The surface our binder covered had two faces. One was a strand, with its backbone free to pair with a neighbor and a mix of aromatic, polar and charged side chains around it. The other was a helix, with acids toward one end and a small nonpolar patch toward the other. The protein was an acylphosphatase from Solobacterium, and the binder was a 71-residue minibinder. Keep in mind that every structure and every outcome here was computed by a model, not measured at the bench.

The target's sequence was: MYHVYHLHSLYGLPSRKSILYNHYKEDVMVRYHIFVEGRVQGVGFRYFVQMHAQSYGLTGSVKNLDNGLVEIYVQGESDTIDLFLATIIKGDGRFIKVNDYSCKSVPIIPDERRFTCQYY
The binder we started from, our first baseline, was: MLEIPLSGGRKIRFKDGYVIRGPAPPNLTLEEAERILEVVRSSDHPAIQEDRERLARDWSAKVARLKRRAQ

Predicted starting complex, target first:
Amino acid sequence: MYHVYHLHSLYGLPSRKSILYNHYKEDVMVRYHIFVEGRVQGVGFRYFVQMHAQSYGLTGSVKNLDNGLVEIYVQGESDTIDLFLATIIKGDGRFIKVNDYSCKSVPIIPDERRFTCQYY
Amino acid sequence: MLEIPLSGGRKIRFKDGYVIRGPAPPNLTLEEAERILEVVRSSDHPAIQEDRERLARDWSAKVARLKRRAQ
């Protein structure tokens, strides 16, 4: 695209622009609602999740639930979220141990800019 | 709960509209993703049926991404 350099101004450039010969990638941004089960409360897991989500540029939130699960919302590019999940499911090799997790797609939240660690 | 076996003893499970992936996320092949999509489109199991449209959309997108990488 880039290349339409001197010319352009065109333009028209990327996906929101007039340059529409690229594939329509409307499925790039996704949001998941996730529950994590394991040794995941009282072991620094929420901070571990937040730190990795931020390093991947993902937005969302993490909090402990009263039933012992950890609830995560994570939003971003689908392949990046897969890398993030692989990282947190592996745990820290010491205290954090993930036994299982579940995931469900939910509508995205426009303009979400942070990944927060919720106290409740 | 509906379970679908994958290679290497892995499996993917569906319950109440959630996909349960176990202790390690599956690295799905295109063939595995296509097989899961077929189950999502055809199964009468309650874990699928009540959320079929959303699950089919999600798995169709996954298949499409895997096809693009194979090229």

In that starting design, the binder's third strand ran alongside the target's strand at Tyr101 and Cys103. Its second helix set Lys62, Arg65 and Arg69 against the target's Asp79 and Asp82. Mutations were tried on the best design so far, whichever that was at the time.

The first design carried proline 26 to valine. Pro26 sat in the loop after the third strand and only grazed the target's Tyr101. We examined binding for the valine 26 variant, and the predicted result was rough parity with the baseline, which stayed as it was. Val26 brushed Asp82 and Ala86 instead. Probably neither side chain was close enough to matter much.

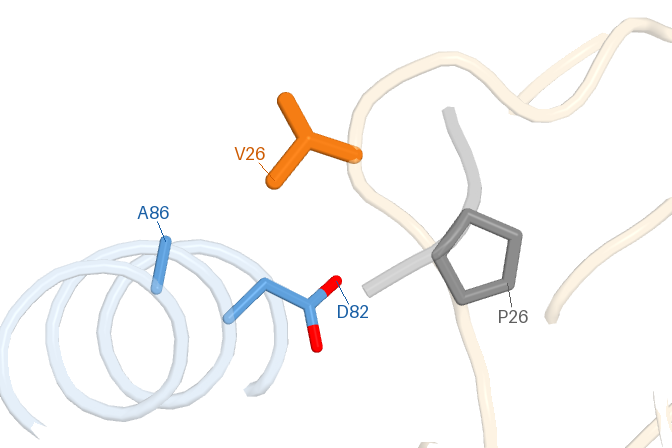
Proline 26 to valine, with the old side chain in gray, the new one in orange and the target's Asp82 and Ala86 in blue; the old binder is laid onto the new pose. In every panel, a dashed line is a polar contact in that particular model; the text follows the consensus of the predictions, so the two can differ.

Next came aspartate 58 to isoleucine, on the second helix, where Asp58 hydrogen-bonded to the target's Ser105. For the isoleucine 58 variant, we'd expect binding to be far weaker than the baseline's, so aspartate stayed. The model gave no placement we could trust, so there were no new contacts to read. A likely reason is that isoleucine's side chain cannot form a hydrogen bond with Ser105.

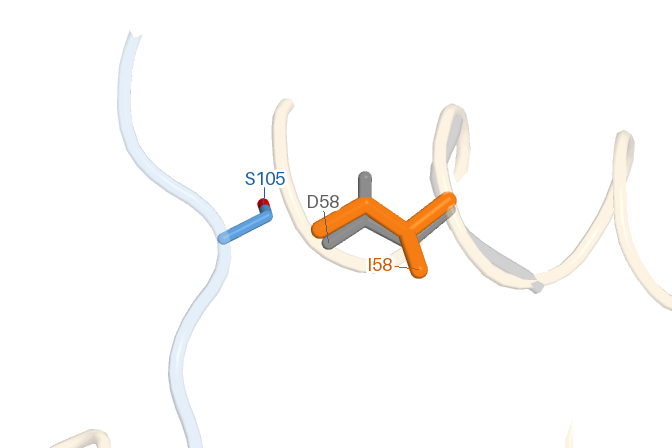
Aspartate 58 to isoleucine near the target's Ser105, with the variant laid onto the earlier design's pose.

Then we turned to the third strand, with tyrosine 18 to tryptophan. Tyr18 hydrogen-bonded to the target's His33 and lay against Phe35, Ser102, Cys103 and Lys104. Swapped into the baseline, the tryptophan gave a large boost to predicted binding, and this design became the new baseline. Trp18 gave up the hydrogen bond but now rested on His33 as well as the other four. The pose shifted too: Arg21's side chain reached Asp100 and the backbone of Asn99, while Gly22 lost its backbone hydrogen bond to Asp100. My inference is that a less polar aromatic ring suited this spot, though the shift may have contributed.

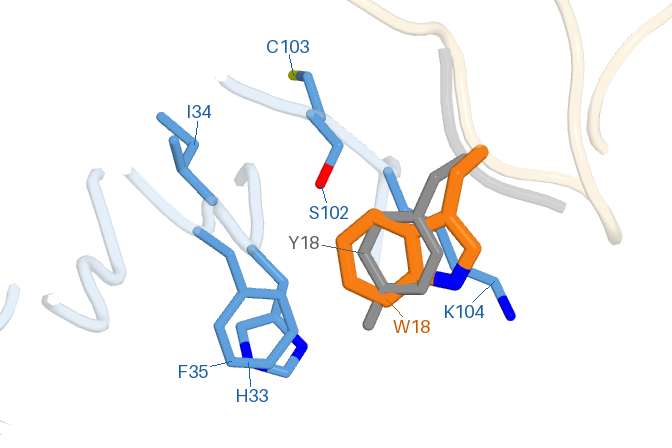
Tyrosine 18 to tryptophan, among the target's His33, Ile34, Phe35, Ser102, Cys103 and Lys104.

With Trp18 in place, the next design had glycine 22 to serine. Gly22, in the loop just past the strand, made only glancing contact with the target's Leu85, Tyr101 and Cys103. Binding was examined for the serine 22 variant, and the prediction was a large loss relative to the baseline, so glycine was kept. Ser22 did hydrogen-bond to Asp100, but the pose moved and Arg21 let go of both Asn99 and Asp100. The contacts alone don't settle why the penalty was so large.

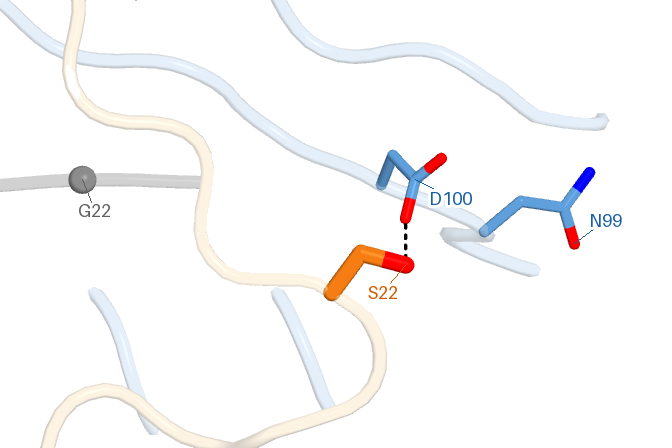
Glycine 22 to serine beside the target's Asn99 and Asp100, with the old binder laid onto the new pose.

Further along that loop was asparagine 27 to leucine. Asn27 had no lasting contact with the target. For the leucine 27 variant, we'd expect weaker binding than the baseline's, and the mutation was dropped. Leu27 settled against Asp82. The pose shifted again: Gly22 regained its backbone hydrogen bond to Asp100, and Arg21 lost its side-chain hold on Asn99 and Asp100. A nonpolar side chain against a charged acid is a poor match, which may be part of the story.

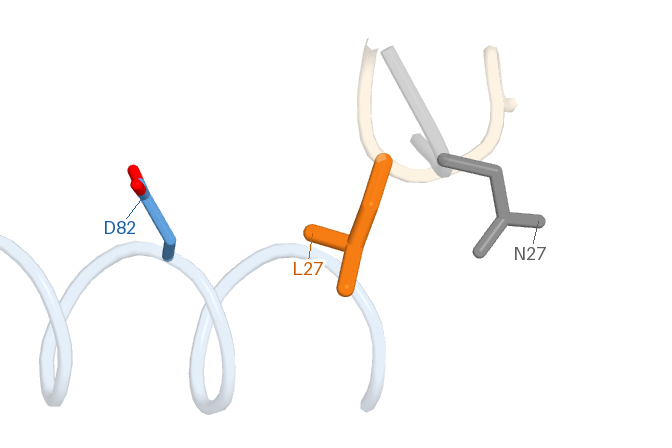
Asparagine 27 to leucine near the target's Asp82, with the old binder laid onto the new pose.

The following design paired isoleucine 4 to valine with arginine 21 to glycine. Ile4, on the first strand, had no steady contact. Arg21 had plenty: a salt bridge with Asp100, a side-chain hydrogen bond to the backbone of Asn99, and backbone pairing with Tyr101. Swapped into the baseline, the pair left predicted binding about where it was, and the baseline kept Ile4 and Arg21. Gly21 still paired with Tyr101 through its backbone, although Arg54 lost a hydrogen bond to Ser105. Perhaps the backbone pairing mattered more than the arginine side chain, but two mutations together can't prove that.

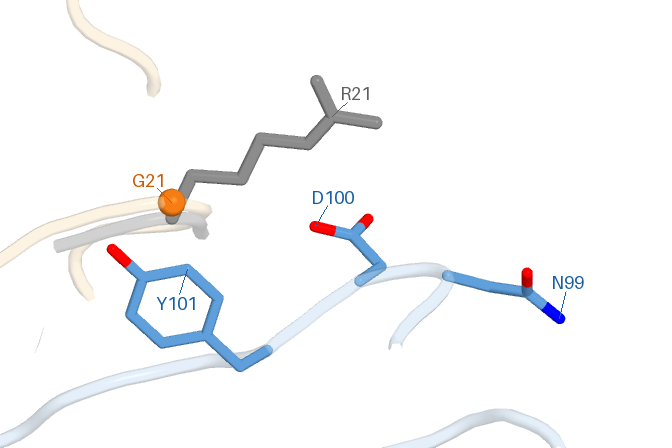
Arginine 21 to glycine, from the paired design, with the target's Asn99, Asp100 and Tyr101.

Back on the helix, we had aspartate 58 to glutamate. This was the same Asp58, hydrogen-bonded to the target's Ser105. We looked at binding for the glutamate 58 variant, and the predicted result was a large loss against the baseline; aspartate stayed. Again the model offered no reliable placement. Glutamate keeps the negative charge but is longer, so the likely inference is that length mattered here as well as polarity.

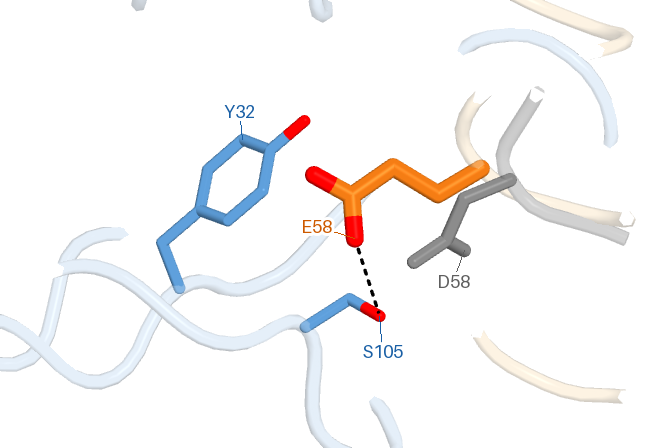
Aspartate 58 to glutamate, with the target's Tyr32 and Ser105.

One helical turn earlier sat Arg54, and the mutation was arginine 54 to lysine. Arg54 lay along the target's Lys104, despite their like charges, and hydrogen-bonded to Ser105. For the lysine 54 variant, we'd expect binding far weaker than the baseline's, so arginine was retained. No dependable pose came back. Lysine keeps the positive charge but has fewer groups to hydrogen-bond with, which suggests that charge alone wasn't enough.

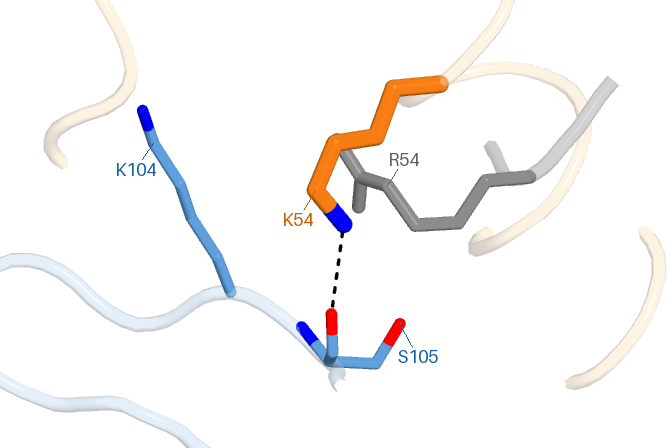
Arginine 54 to lysine, with the target's Lys104 and Ser105.

The next design combined valine 19 to alanine with arginine 54 to phenylalanine. Val19 paired through its backbone with the target's Cys103, and Arg54 had the contacts I just described. Swapped into the baseline, the two mutations together were predicted to impair binding severely, and neither was kept. The model could not place the variant with confidence. Phenylalanine's side chain can't replace arginine's hydrogen bond to Ser105, which may have hurt, but we can't divide the blame between the two.

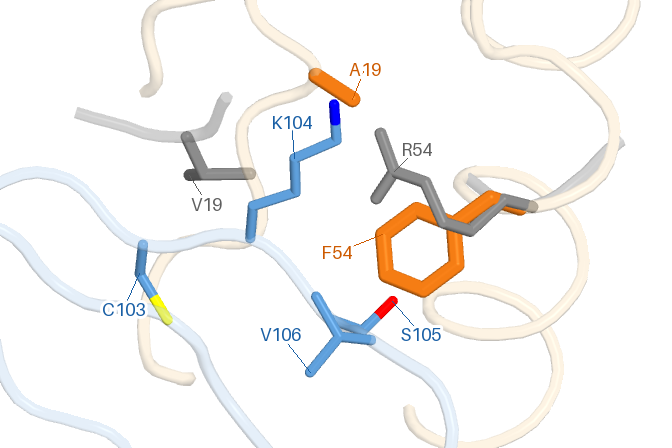
Arginine 54 to phenylalanine and valine 19 to alanine, with the target's Cys103, Lys104, Ser105 and Val106; the variant is laid onto the earlier design's pose.

Then glycine 22 to threonine, at the loop position that only grazed Leu85, Tyr101 and Cys103. Binding was examined for the threonine 22 variant, and the prediction was a large loss relative to the baseline. Glycine remained. Thr22 hydrogen-bonded to Asp100 and leaned against it, and Arg21 gained a hydrogen bond to Tyr101. In the shifted pose, though, Arg21 lost its contacts with Asn99 and Asp100. As with serine, the contact list doesn't explain the size of the drop.

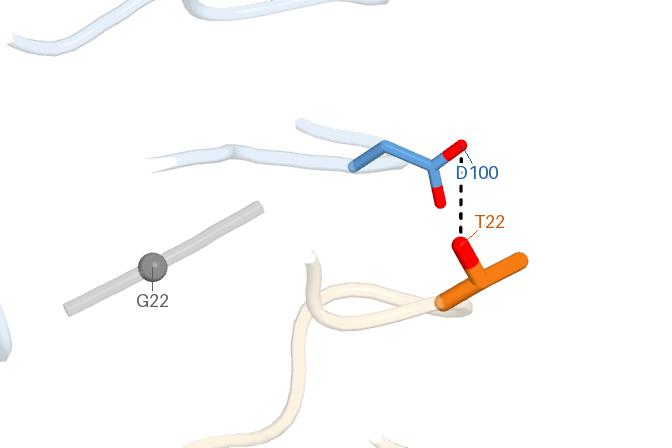
Glycine 22 to threonine beside the target's Asp100, with the old binder laid onto the new pose.

Another pair followed: isoleucine 20 to alanine and arginine 54 to lysine. Ile20 skimmed the target's Asp100, Tyr101 and Ser102, while Arg54 held Lys104 and Ser105. For this double variant, we'd expect much weaker binding than the baseline's, and both mutations were left behind. Once more there was no trustworthy pose. Lysine 54 had brought a similar predicted fall by itself, so it may account for this one; what the alanine did remains unknown.

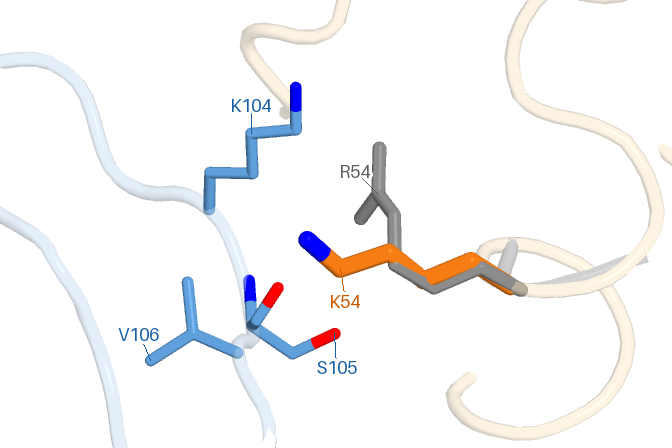
Arginine 54 to lysine, from the paired design, with the target's Lys104, Ser105 and Val106; the variant is laid onto the earlier design's pose.

At the start of that helical stretch came aspartate 51 to asparagine. Asp51 formed a salt bridge with the target's Lys104. Swapped into the baseline, the asparagine was predicted to impair binding, and aspartate stayed. Asn51 only skimmed Lys104. Elsewhere, Arg54 lost its hydrogen bond to Ser105 and Lys62 its salt bridge with Asp82. Asparagine is similar in size but uncharged, so losing the attraction to Lys104 is a reasonable explanation.

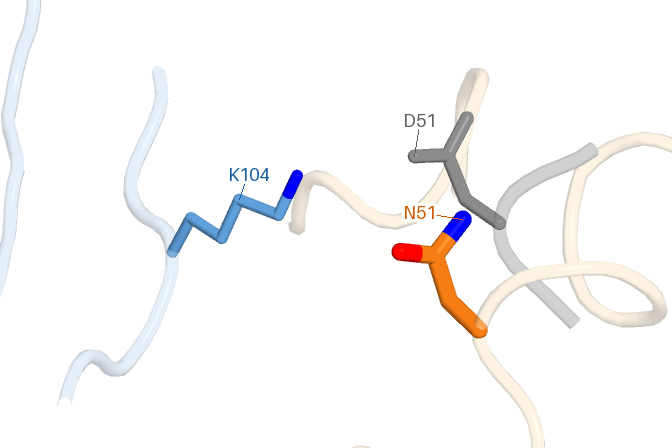
Aspartate 51 to asparagine, with the target's Lys104.

We then came back to the loop with glycine 22 to serine and proline 25 to threonine together. Gly22 made its usual glancing contacts, and Pro25 had no steady one. Binding was examined for the paired variant, and the predicted result was a gain over the baseline, so both mutations were carried forward. Ser22 now grazed Ile89, Asn99, Asp100 and Tyr101, and Thr25 still held nothing steadily. Arg21 exchanged Asn99 and Asp100 for a hydrogen bond to Tyr101, and Arg65 gained a salt bridge with Asp82. That new charge pairing may have helped. Serine 22 alone had looked far worse, but threonine 25 was never tried alone, so the credit belongs to the pair.

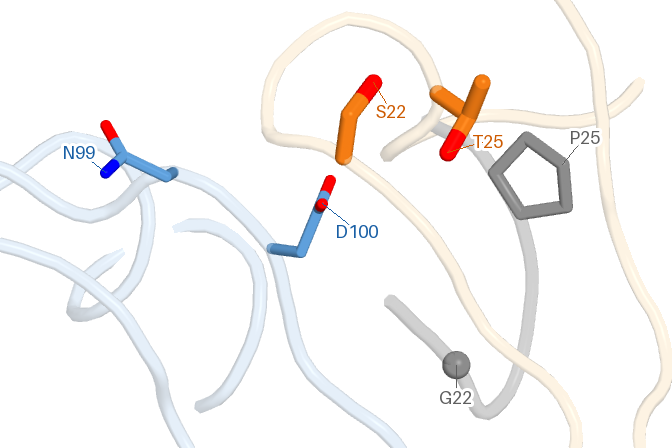
Glycine 22 to serine and proline 25 to threonine, near the target's Asn99 and Asp100, with the old binder laid onto the new pose.

On this new baseline, proline 26 to valine came around again. Pro26 now rested against the target's Ala86 and Ile89. For the valine 26 variant, we'd expect binding far stronger than the baseline's, and it became the baseline in turn. Val26 nestled among Leu85, Ala86, Ile89 and Tyr101. Pro23 also met Ile89, and Arg68 formed a salt bridge with Asp79, while Arg65 lost a hydrogen bond to Ser78. The likely reason is a nonpolar side chain meeting a largely nonpolar patch. In the starting design, the same mutation had only brushed the target.

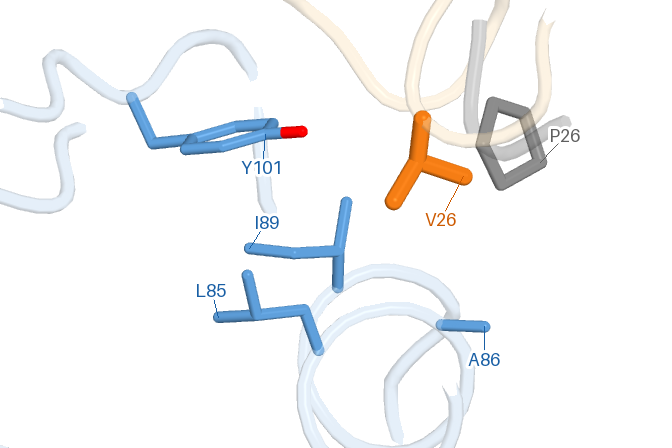
Proline 26 to valine, with the target's Leu85, Ala86, Ile89 and Tyr101.

The next pair was tryptophan 18 to asparagine with serine 22 to valine. Trp18 covered His33, Phe35, Ser102, Cys103 and Lys104, and Ser22 made only light contacts. Swapped into the baseline, the pair was predicted to impair binding severely, and the baseline held. No pose was reliable. Asparagine is small and polar, so it probably could not replace the aromatic surface, though valine 22 may have contributed.

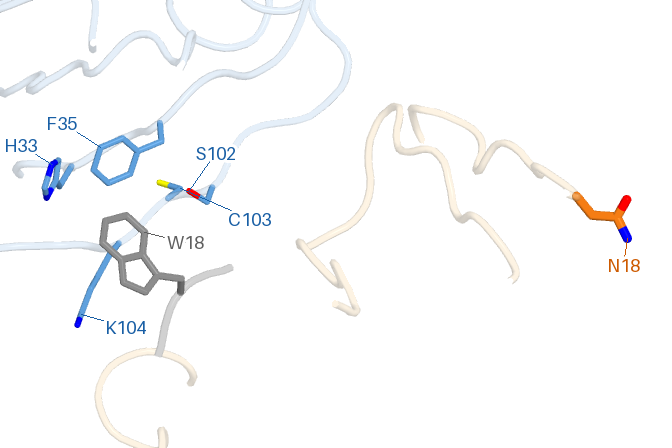
Tryptophan 18 to asparagine, from the paired design, with the target's His33, Phe35, Ser102, Cys103 and Lys104; the variant is laid onto the earlier design's pose.

Valine 19 to phenylalanine was then paired with serine 22 to asparagine. Val19 was backbone-paired with Cys103, and Ser22 was still only grazing its neighbors. Binding was examined for this double variant, and the prediction was a large loss relative to the baseline, which did not change. Phe19 kept the backbone pairing and pressed on Cys103, and Asn22 sat against Asp100. But Val26 came away from Leu85 and Tyr101, and that lost nonpolar contact may explain some of the drop. Neither mutation can be singled out.

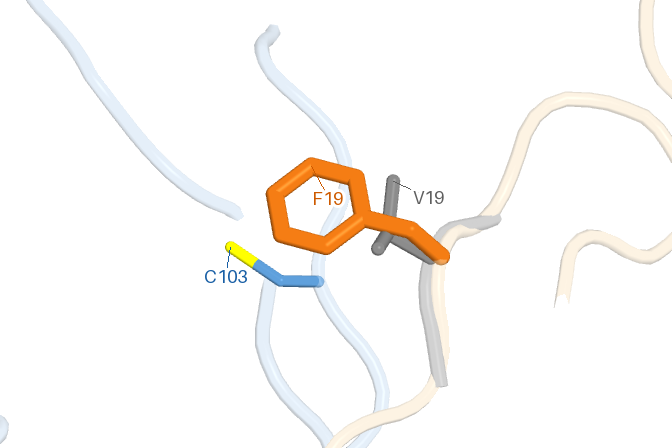
Valine 19 to phenylalanine, from the paired design, near the target's Cys103, with the old binder laid onto the new pose.

Back at position 18, the mutation was tryptophan 18 to phenylalanine, starting from the same five contacts. For the phenylalanine 18 variant, we'd expect binding roughly on par with the baseline's, so tryptophan stayed. Phe18 lost His33 but kept Phe35, Ser102, Cys103 and Lys104. Both side chains are nonpolar and aromatic, which probably explains the similarity.

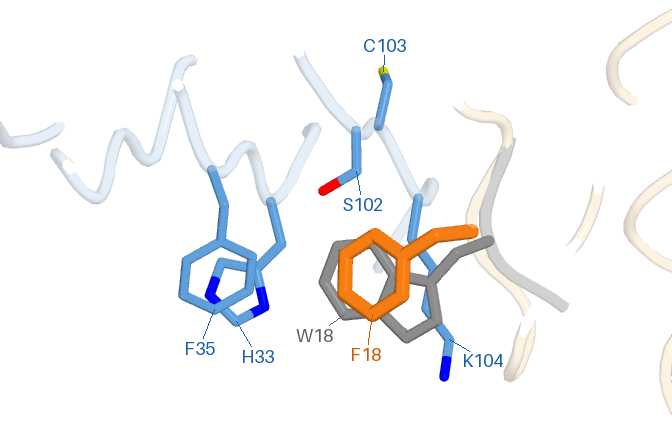
Tryptophan 18 to phenylalanine, with the target's His33, Phe35, Ser102, Cys103 and Lys104.

Near the end of the second helix was arginine 68 to lysine. Arg68 had a salt bridge with the target's Asp79. Swapped into the baseline, the lysine made little difference to predicted binding, and arginine was kept. Lys68 found no steady partner. Arg65 and Arg69 also faced Asp79 in the baseline, so the lost salt bridge may have been redundant.

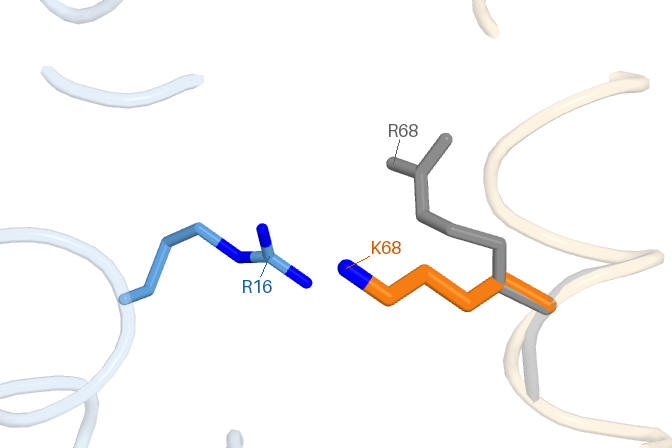
Arginine 68 to lysine, drawn with the target's Arg16, with the old binder laid onto the new pose.

And then tryptophan 18 to leucine, at the same aromatic site. Binding was examined for the leucine 18 variant, and the predicted result was a loss relative to the baseline, so tryptophan stayed. Leu18 touched only Ser102 and Lys104, leaving His33, Phe35 and Cys103 uncovered. Leucine is nonpolar but smaller and not aromatic, which likely cost it that coverage.

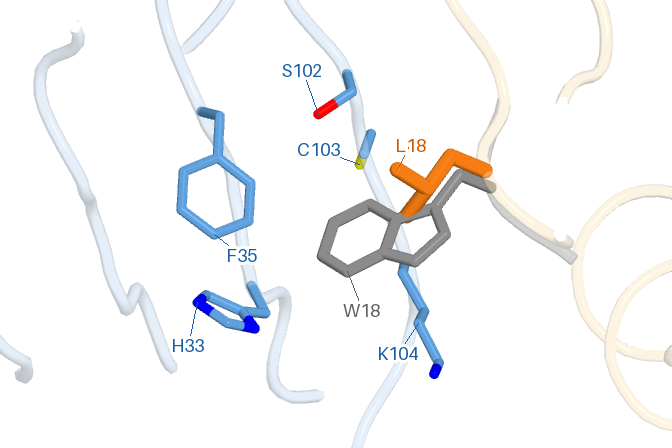
Tryptophan 18 to leucine, with the target's His33, Phe35, Ser102, Cys103 and Lys104.

That left the design with Trp18, Ser22, Thr25 and Val26 as the overall best. It was predicted to bind far more strongly than the starting design, with a confidently modelled interface. Whether it binds in reality is unknown.

The best design's sequence was: MLEIPLSGGRKIRFKDGWVIRSPATVNLTLEEAERILEVVRSSDHPAIQEDRERLARDWSAKVARLKRRAQ

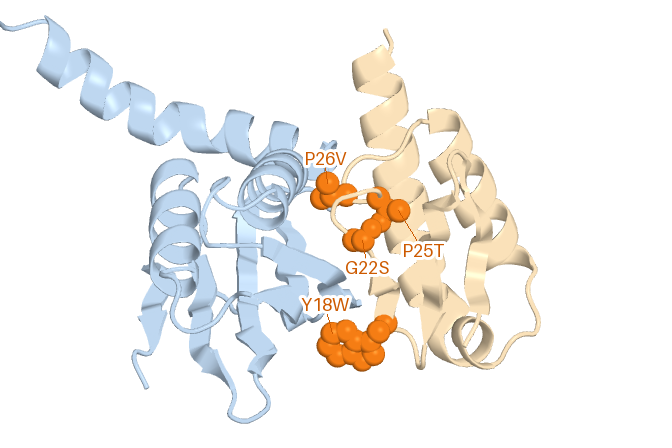
The whole final complex, with the target in pale blue, the binder in pale orange and the side chains that differ from the start as orange spheres.

So what did this target want from a binder, as far as the predictions go? At position 18, they favored a nonpolar aromatic side chain over His33, Phe35 and Cys103. Tryptophan and phenylalanine looked similar, leucine fell short, and asparagine failed in a pair. Beside it, the strand's backbone pairing with Tyr101 and Cys103 was worth preserving, while the side chain of Arg21 may have been dispensable.

On the helix, the predictions favored Arg54 and Asp58 as they were, near Lys104 and Ser105. Lysine was no substitute for the arginine, nor glutamate or isoleucine for the aspartate. An acid at position 51 was favored over its neutral counterpart. Basic residues at 62, 65 and 69 suited Asp79 and Asp82, though we never mutated them; position 68 seemed more forgiving.

In the loop, valine 26 was favored against Leu85, Ala86 and Ile89, but only once the loop had changed around it. Position 22 called for caution: serine or threonine alone looked costly, and serine paid off only alongside threonine 25. The things to avoid were a nonpolar side chain against Asp82, as with leucine 27, and the assumption that one more hydrogen bond must mean a better binder.